# Designing a minibinder against an Agromyces phosphatase domain

Target, a phosphotyrosine protein phosphatase I domain-containing protein from Agromyces: MDSDEFRVLVVCTGNINRSALAAALLRTWADWYLPTDVAARVVVSSAGLAAPAGRPMRSRTRVIAERLGADGRSHRAAQVDERTIRRADLVLAADVVHRDGVLGIVPSMLRSTFTIREAGGIAARLGPAPAPASADELRDRIAAYSRRRELGAANDGDITDPQGRDDDAYRDMAREEVPPLTAIAASLFGMPEAEVDAVLATVADPDAFPFEGLERREAPGGGAAGAPPTERRRRWFGRRTT

Starting binder, 71 residues: MEETEEERRERRRKELEELIEYVKEQLEKVGVSSDEIDKLAEAMEKALDEDNSQAMQDALIAFHELLKKNS

Co-folded model of the target and the binder:
Amino acid sequence: MDSDEFRVLVVCTGNINRSALAAALLRTWADWYLPTDVAARVVVSSAGLAAPAGRPMRSRTRVIAERLGADGRSHRAAQVDERTIRRADLVLAADVVHRDGVLGIVPSMLRSTFTIREAGGIAARLGPAPAPASADELRDRIAAYSRRRELGAANDGDITDPQGRDDDAYRDMAREEVPPLTAIAASLFGMPEAEVDAVLATVADPDAFPFEGLERREAPGGGAAGAPPTERRRRWFGRRTT
Amino acid sequence: MEETEEERRERRRKELEELIEYVKEQLEKVGVSSDEIDKLAEAMEKALDEDNSQAMQDALIAFHELLKKNS
Repeated sequence: MDSDEFRVLVVCTGNINRSALAAALLRTWADWYLPTDVAARVVVSSAGLAAPAGRPMRSRTRVIAERLGADGRSHRAAQVDERTIRRADLVLAADVVHRDGVLGIVPSMLRSTFTIREAGGIAARLGPAPAPASADELRDRIAAYSRRRELGAANDGDITDPQGRDDDAYRDMAREEVPPLTAIAASLFGMPEAEVDAVLATVADPDAFPFEGLERREAPGGGAAGAPPTERRRRWFGRRTT
Repeated sequence: MEETEEERRERRRKELEELIEYVKEQLEKVGVSSDEIDKLAEAMEKALDEDNSQAMQDALIAFHELLKKNS
């Protein structure tokens, strides 16, 4: 009887965009591609170094998540703490500042804490692997990431923080974040090459994420009040006027 | 289930000793001097003793900078 879990923690600043999206995608791909008994042992969570606790995923990030098949609505921002970091088998940070912030709290996690882009690069070098048979096999795969890491190598930099920025910043976040996550999912969860290719094609498509009118329907989490939803939006979501 | 403060300090001390050995090993591989390695290890020990997360973060940034410069 195996009660051990494999835990992934994704960290950014606010936990309403980058880490929320990454965790939603990884949870979804774990559920889709792992055997049911292995998926039940995987816990994917996310947190922020300065989170507005309790706030949902930002609406444009939710559109991206849902377009890629993930749940964009259950997420609630959480502040990171020492216990959550220490319990993780793998910590993924949106950028170097987040990686270093995690390590300032729990330095012993150095060999298990990567930026998303760094881990994606290692995953791409290792290549896809069949779905693992157990949580222990996932831990063995993560140990290979540590051994293949090239400390001191130049990285491609940070994933765009879209908060407070335009639609293109959200598209940039997706283009930067999603490809390394597919490499990680192919390496850890057995995500098939055809599924990876389909996701990459979607993210590369400039029209993939329809954001028009979306902000007017959400109550801002401390932002400016939006206009009421357009009539077109209501019909699209299946609402009827009575 | 709650760890005592003494248990926490002992655990963190043991973890730091292992981390410092790893840090020294990685820096030696790229030819960093023993003087620079010792200074970094002392900074990490001081940061732990003072429970100073920012100082620990700064030390780990310095570790990565030394690797980058010498790789």

The site is a largely helical surface where charged target residues (R86, R99, D100, R111) surround nonpolar ones (L103, P107, L110, L151). The binder presents two helices: helix 1 carries E15, L19 and Y22, and helix 3 carries M56, Q57, L60 and H64.

All structures and binding effects described here are computed, not measured in a laboratory. Each round makes replacements in the incumbent, the best design so far, and is compared with it.

## Round 1: Q57K and S71A

Together, Q57K and S71A are predicted to improve binding greatly. K57 lies against target D100 and G101, as the glutamine did, and its positive charge may suit the aspartate, although no salt bridge appears. Terminal A71 grazes target G152, and binder F63 gains contact with target L151. Neither replacement can take sole credit, and both enter the incumbent.

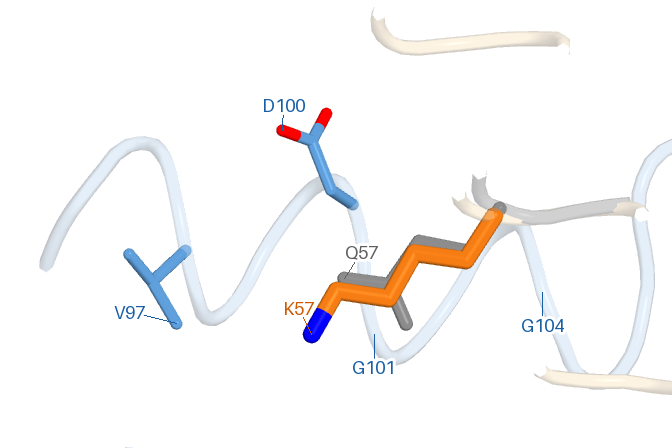
Q57K beside target D100 and G101, with the old side chain gray, the new one orange and target residues blue. These views use one predicted model apiece and draw its polar contacts as dashes; the discussion ignores those that don't recur across predictions.

## Round 2: K57W and L60V

With K57W and L60V, predicted affinity decreases. The binder adopts a different pose: W57 meets target W32, L68 and V199, among others, while V60 touches target E195 instead of L103 and P107. A bulky ring and a shortened side chain may fit the original surface poorly. The incumbent stays.

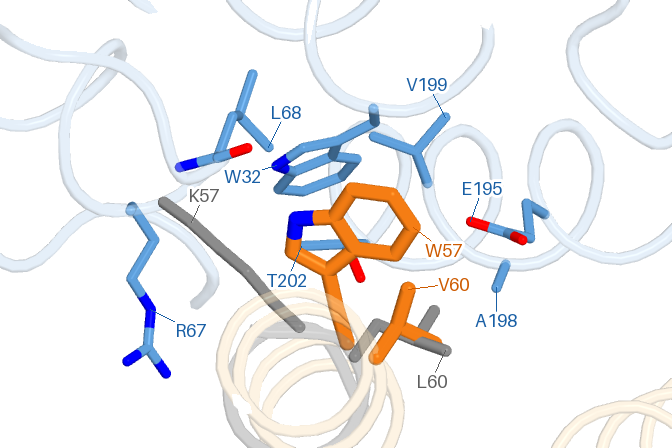
K57W and L60V near target W32, L68, E195 and V199, with the old binder laid onto the new pose.

## Round 3: K57H

K57H alone is expected to reduce affinity sharply, and it is discarded. No reliable pose emerges. Histidine is shorter, stiffer and mostly neutral, so it may sit badly where lysine meets target D100 and G101.

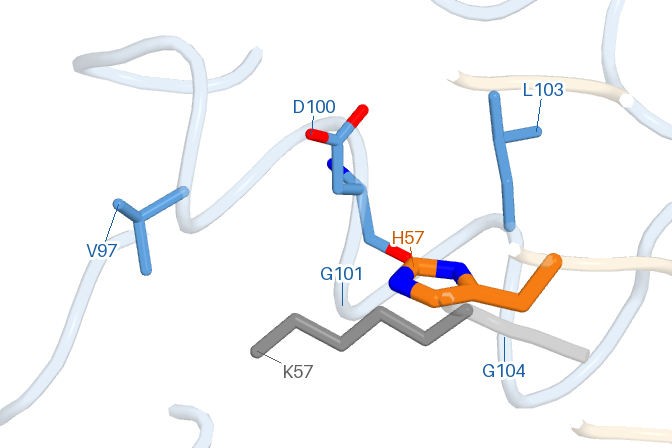
K57H with target D100, G101 and G104.

## Round 4: Y22M and F63M

The pair Y22M and F63M is predicted to impair binding severely. In the incumbent, both rings rest against target L110 and L151, and Y22 also touches target R111. The variant cannot be placed confidently, perhaps because flexible methionines lack the broad faces of the rings. Both aromatics stay.

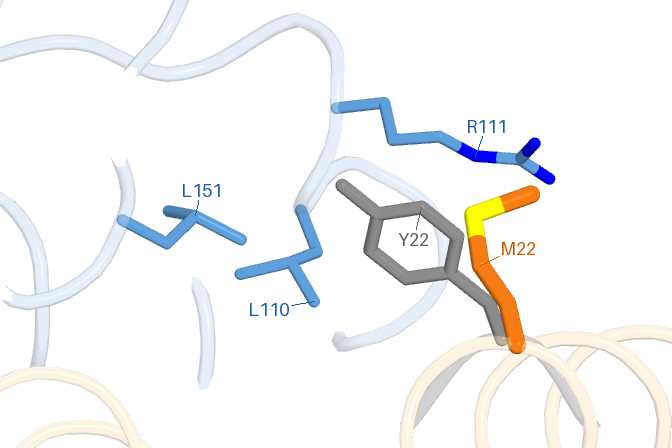
Y22M near target L110, R111 and L151, with the variant laid onto the earlier pose.

## Round 5: K29L

Predicted affinity increases greatly with K29L. The helix 1 lysine had no stable contact, whereas leucine lies against target E150, presumably along its nonpolar stem.

The pose also shifts. Binder Y22 now hydrogen-bonds to target R149 and the backbone of S146. Binder Y22 and Q26 leave target L151, and binder R8 loses its salt bridge to target E82. The gain may owe as much to this reseating as to the leucine's own contact. L29 joins the incumbent.

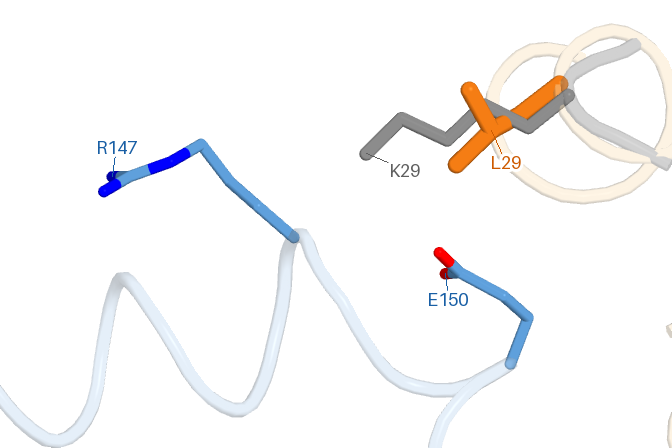
K29L beside target R147 and E150, with the old binder laid onto the new pose.

## Round 6: D35E

D35E leaves predicted affinity essentially unchanged. This helix 2 position keeps its charge and makes no lasting target contact with either side chain. The incumbent stands.

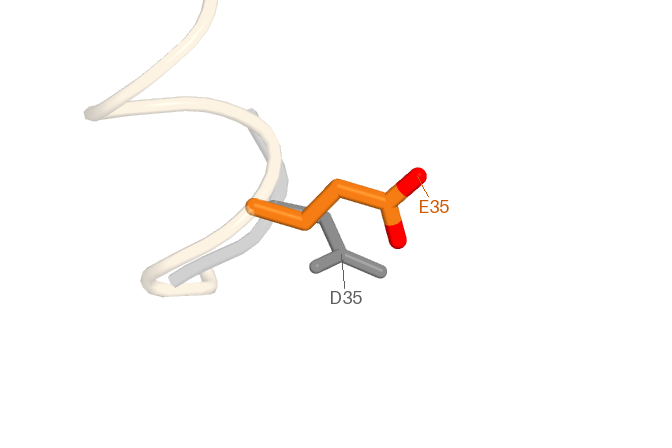
D35E, with no target residue close enough to draw.

## Round 7: M1H and E36Q

M1H with E36Q is expected to have little effect on affinity. Neither the N-terminus nor this helix 2 position engages the target, before or after. Neither replacement is kept.

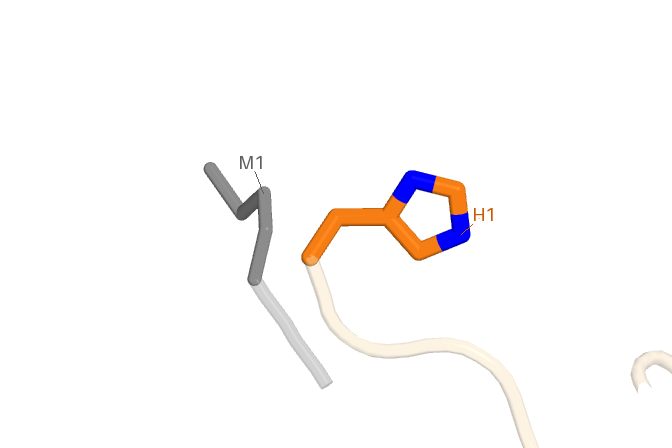
M1H, with the old binder laid onto the new pose and no target residue nearby.

## Round 8: K14R and L19I

Predicted binding holds level with K14R and L19I, so the incumbent remains. Position 14 stays out of the interface. I19 keeps leucine's contacts with target P107 and L110 and adds S108, suggesting that either isomer can cover this patch.

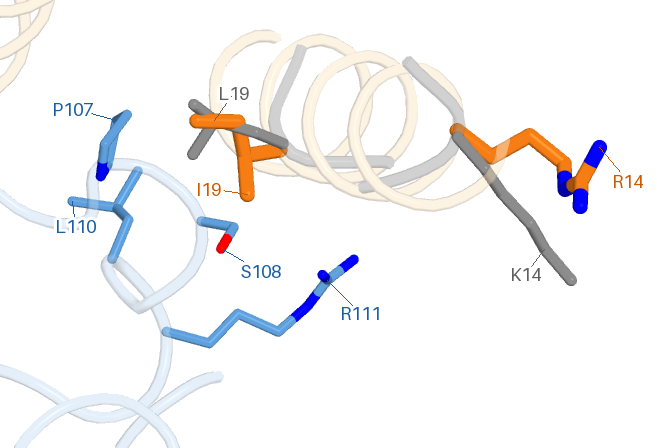
L19I and K14R, with target P107, S108, L110 and R111.

## Round 9: L19I and K68A

Combining L19I with K68A makes no appreciable difference to predicted affinity. Here I19 touches target S108 and L110 but not P107. A68 gives up lysine's salt bridge to target D156 and only brushes A153. The pair is not retained.

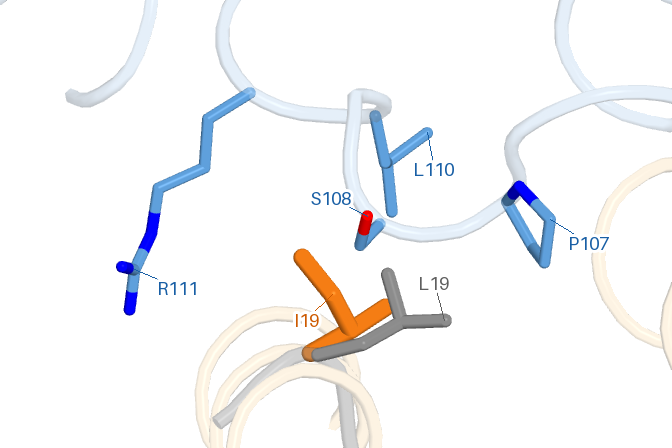
L19I near target P107, S108 and L110.

## Round 10: E15Q and L60R

E15Q plus L60R is predicted to impair binding and is dropped. Neutral Q15 loses the salt bridge to target R86. R60 hydrogen-bonds to the backbone of target D100 and still touches L103, but leaves P107. Binder M56, K57 and I61 also lose contacts. The missing charge pair, a long charged side chain unsettling helix 3, or both could be responsible.

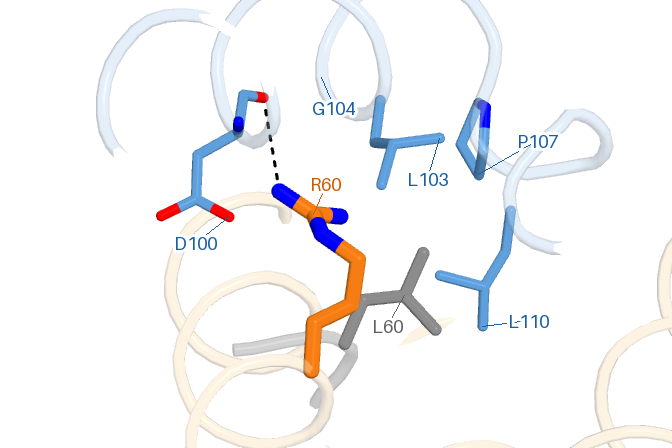
L60R among target D100, L103 and P107.

## Round 11: K68A

On its own, K68A barely changes predicted affinity, and the incumbent keeps its lysine. The salt bridge to target D156 again disappears. An ion pair near the end of a helix may add little because water solvates the separated charges well.

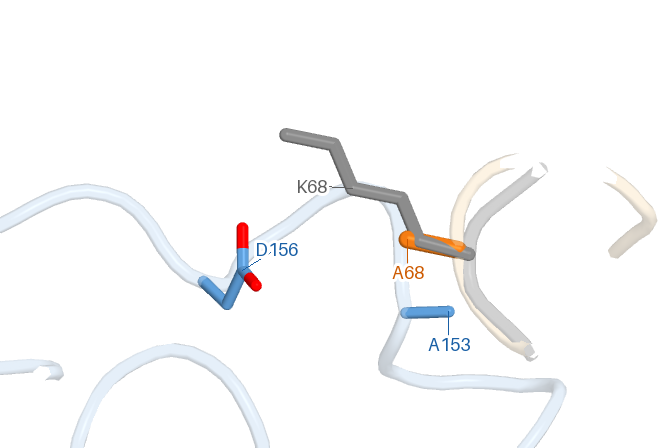
K68A beside target A153 and D156.

## Round 12: Q26K and F63M

Predicted affinity decreases steeply with Q26K and F63M, and both are rejected. In the incumbent, Q26 hydrogen-bonds to the backbone of target R147, and F63 lies against target L110 and R149. The variant has no dependable pose. F63M recurs from round 4, which casts suspicion on it, but a lysine near the target's arginines could also be costly.

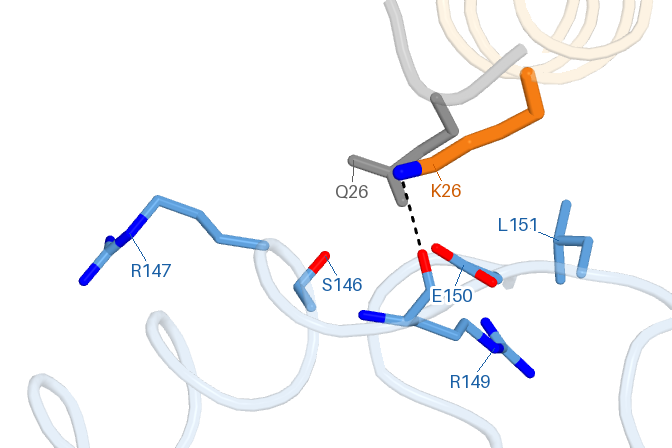
Q26K near target S146, R147 and R149.

## Round 13: L19T and E21A

L19T and E21A are expected to leave affinity about where it is. The smaller, more polar T19 keeps target L110 but loses P107, while position 21 has no steady partner. Position 19 appears tolerant, and the incumbent is unchanged.

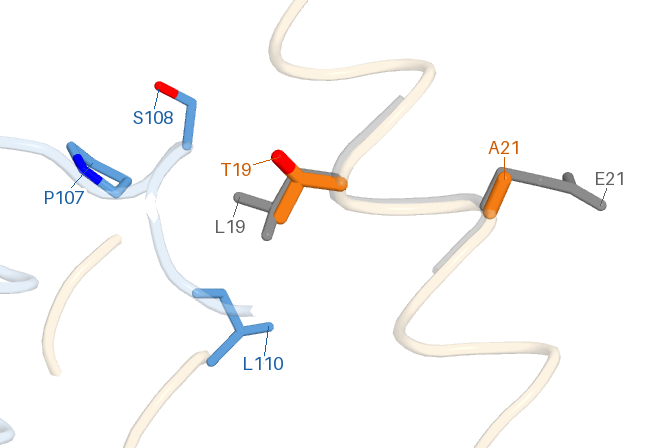
L19T and E21A, with target P107, S108 and L110.

## Round 14: I37A and K57Q

With I37A and K57Q, predicted affinity is about the same, so neither is adopted. Position 37 lies off the interface. The restored Q57 touches target G104 and hydrogen-bonds to the backbone of D100. A positive charge therefore seems unnecessary in this pose, which cautions against crediting round 1 to charge alone.

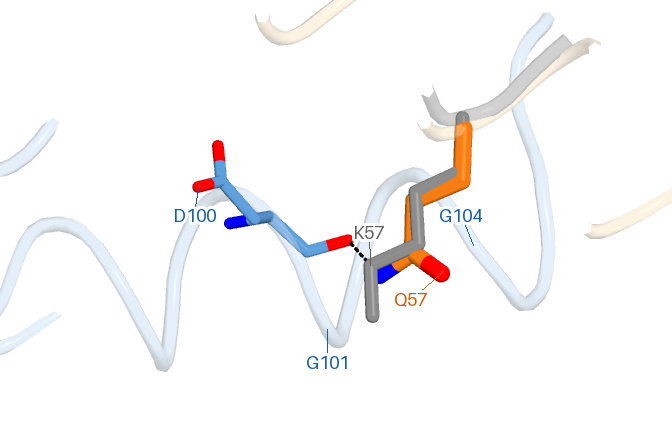
K57Q beside target D100, G101 and G104.

## Round 15: Y22E and L29N

Y22E with L29N is expected to reduce affinity greatly. E22 forms a salt bridge with target R111 and a hydrogen bond to S146, but loses target L110 and R149. N29 no longer engages target E150, and binder Q26 and L67 lose contacts too. The new polar interactions apparently cannot make up for the ring and the leucine. The incumbent stays.

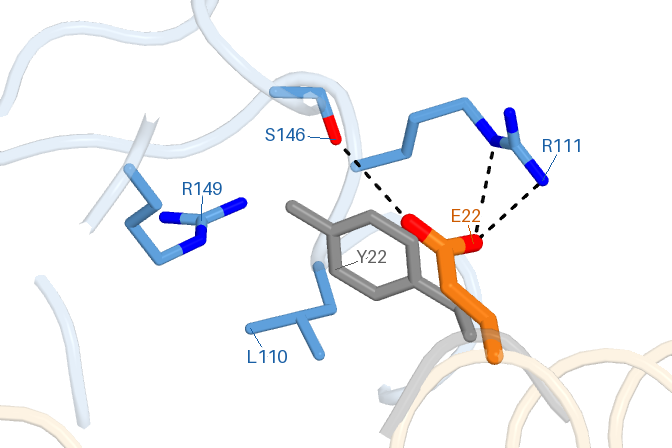
Y22E among target L110, R111, S146 and R149.

## Round 16: L16A and V30A

Trimming helix 1 with L16A and V30A has no clear effect on predicted binding. The alanines lose contact with target P107 and E150, respectively, so those contacts seem peripheral. Neither is carried forward.

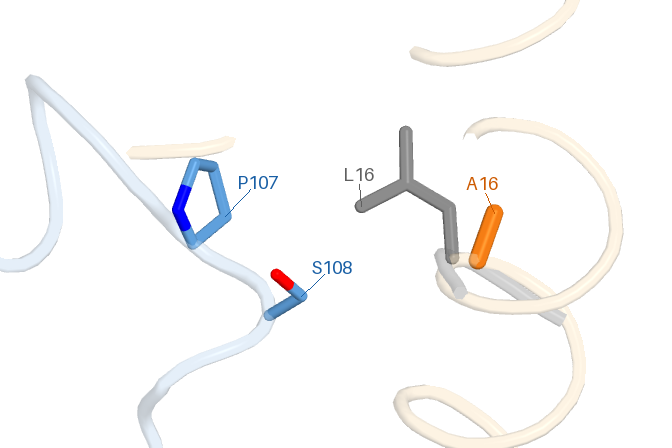
L16A near target P107 and S108.

## Round 17: Y22K and L67F

Y22K and L67F are predicted to impair binding heavily, and neither is kept. No trustworthy pose is found. Lysine would put a positive charge near target R111 and R149, while phenylalanine might crowd target R149, E150 and A153, where L67 sits. Either could explain the result.

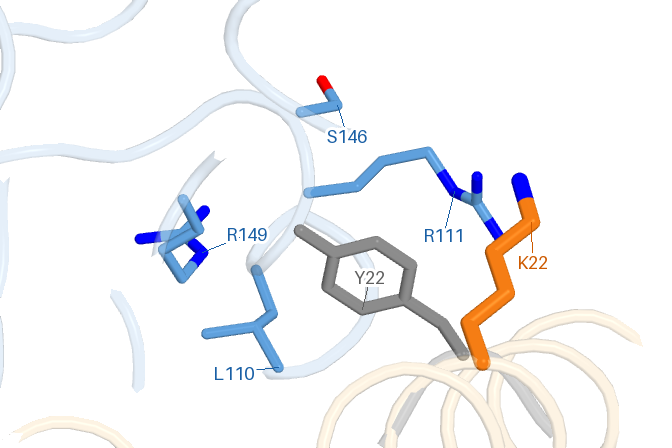
Y22K near target L110, R111 and R149, with the variant laid onto the earlier pose.

## What the target wants

The best design is the round 5 incumbent, carrying K29L, Q57K and S71A. Its interface is modelled with confidence, and its predicted affinity is far above that of the start.

Final sequence: MEETEEERRERRRKELEELIEYVKEQLELVGVSSDEIDKLAEAMEKALDEDNSQAMKDALIAFHELLKKNA

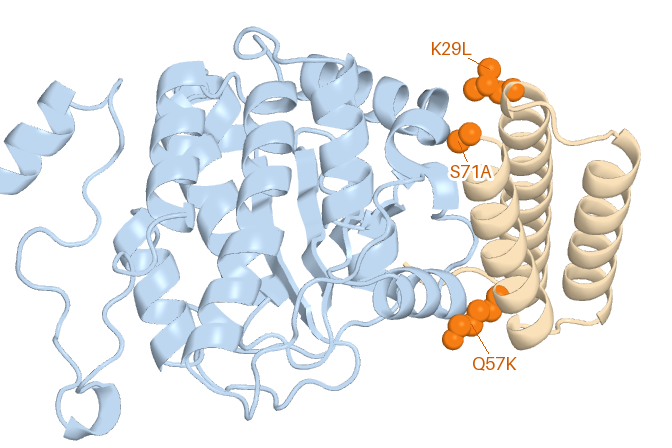
The final complex, with the target pale blue, the binder pale orange and side chains that differ from the start as orange spheres.

The predictions favor aromatic binder residues Y22 and F63 against target L110, with the tyrosine also hydrogen-bonding to target S146 and R149. They favor leucine at 29 against target E150, the only gain traced to a single replacement, and a flexible polar side chain, lysine or glutamine, at 57 beside target D100.

They also support keeping binder L60 on target L103 and P107, E15 paired with target R86, Q26 at the backbone of target R147, and L67 by target A153. The evidence for these, as for the aromatics, comes from paired replacements. Binder positions 16, 19, 30 and 68 tolerate smaller side chains.

The changes to avoid are rings at 57, loss of the aromatics, and charged or shortened side chains at 60. Overall, the predictions favor well-fitted nonpolar contacts supported by hydrogen bonds over added charge pairs.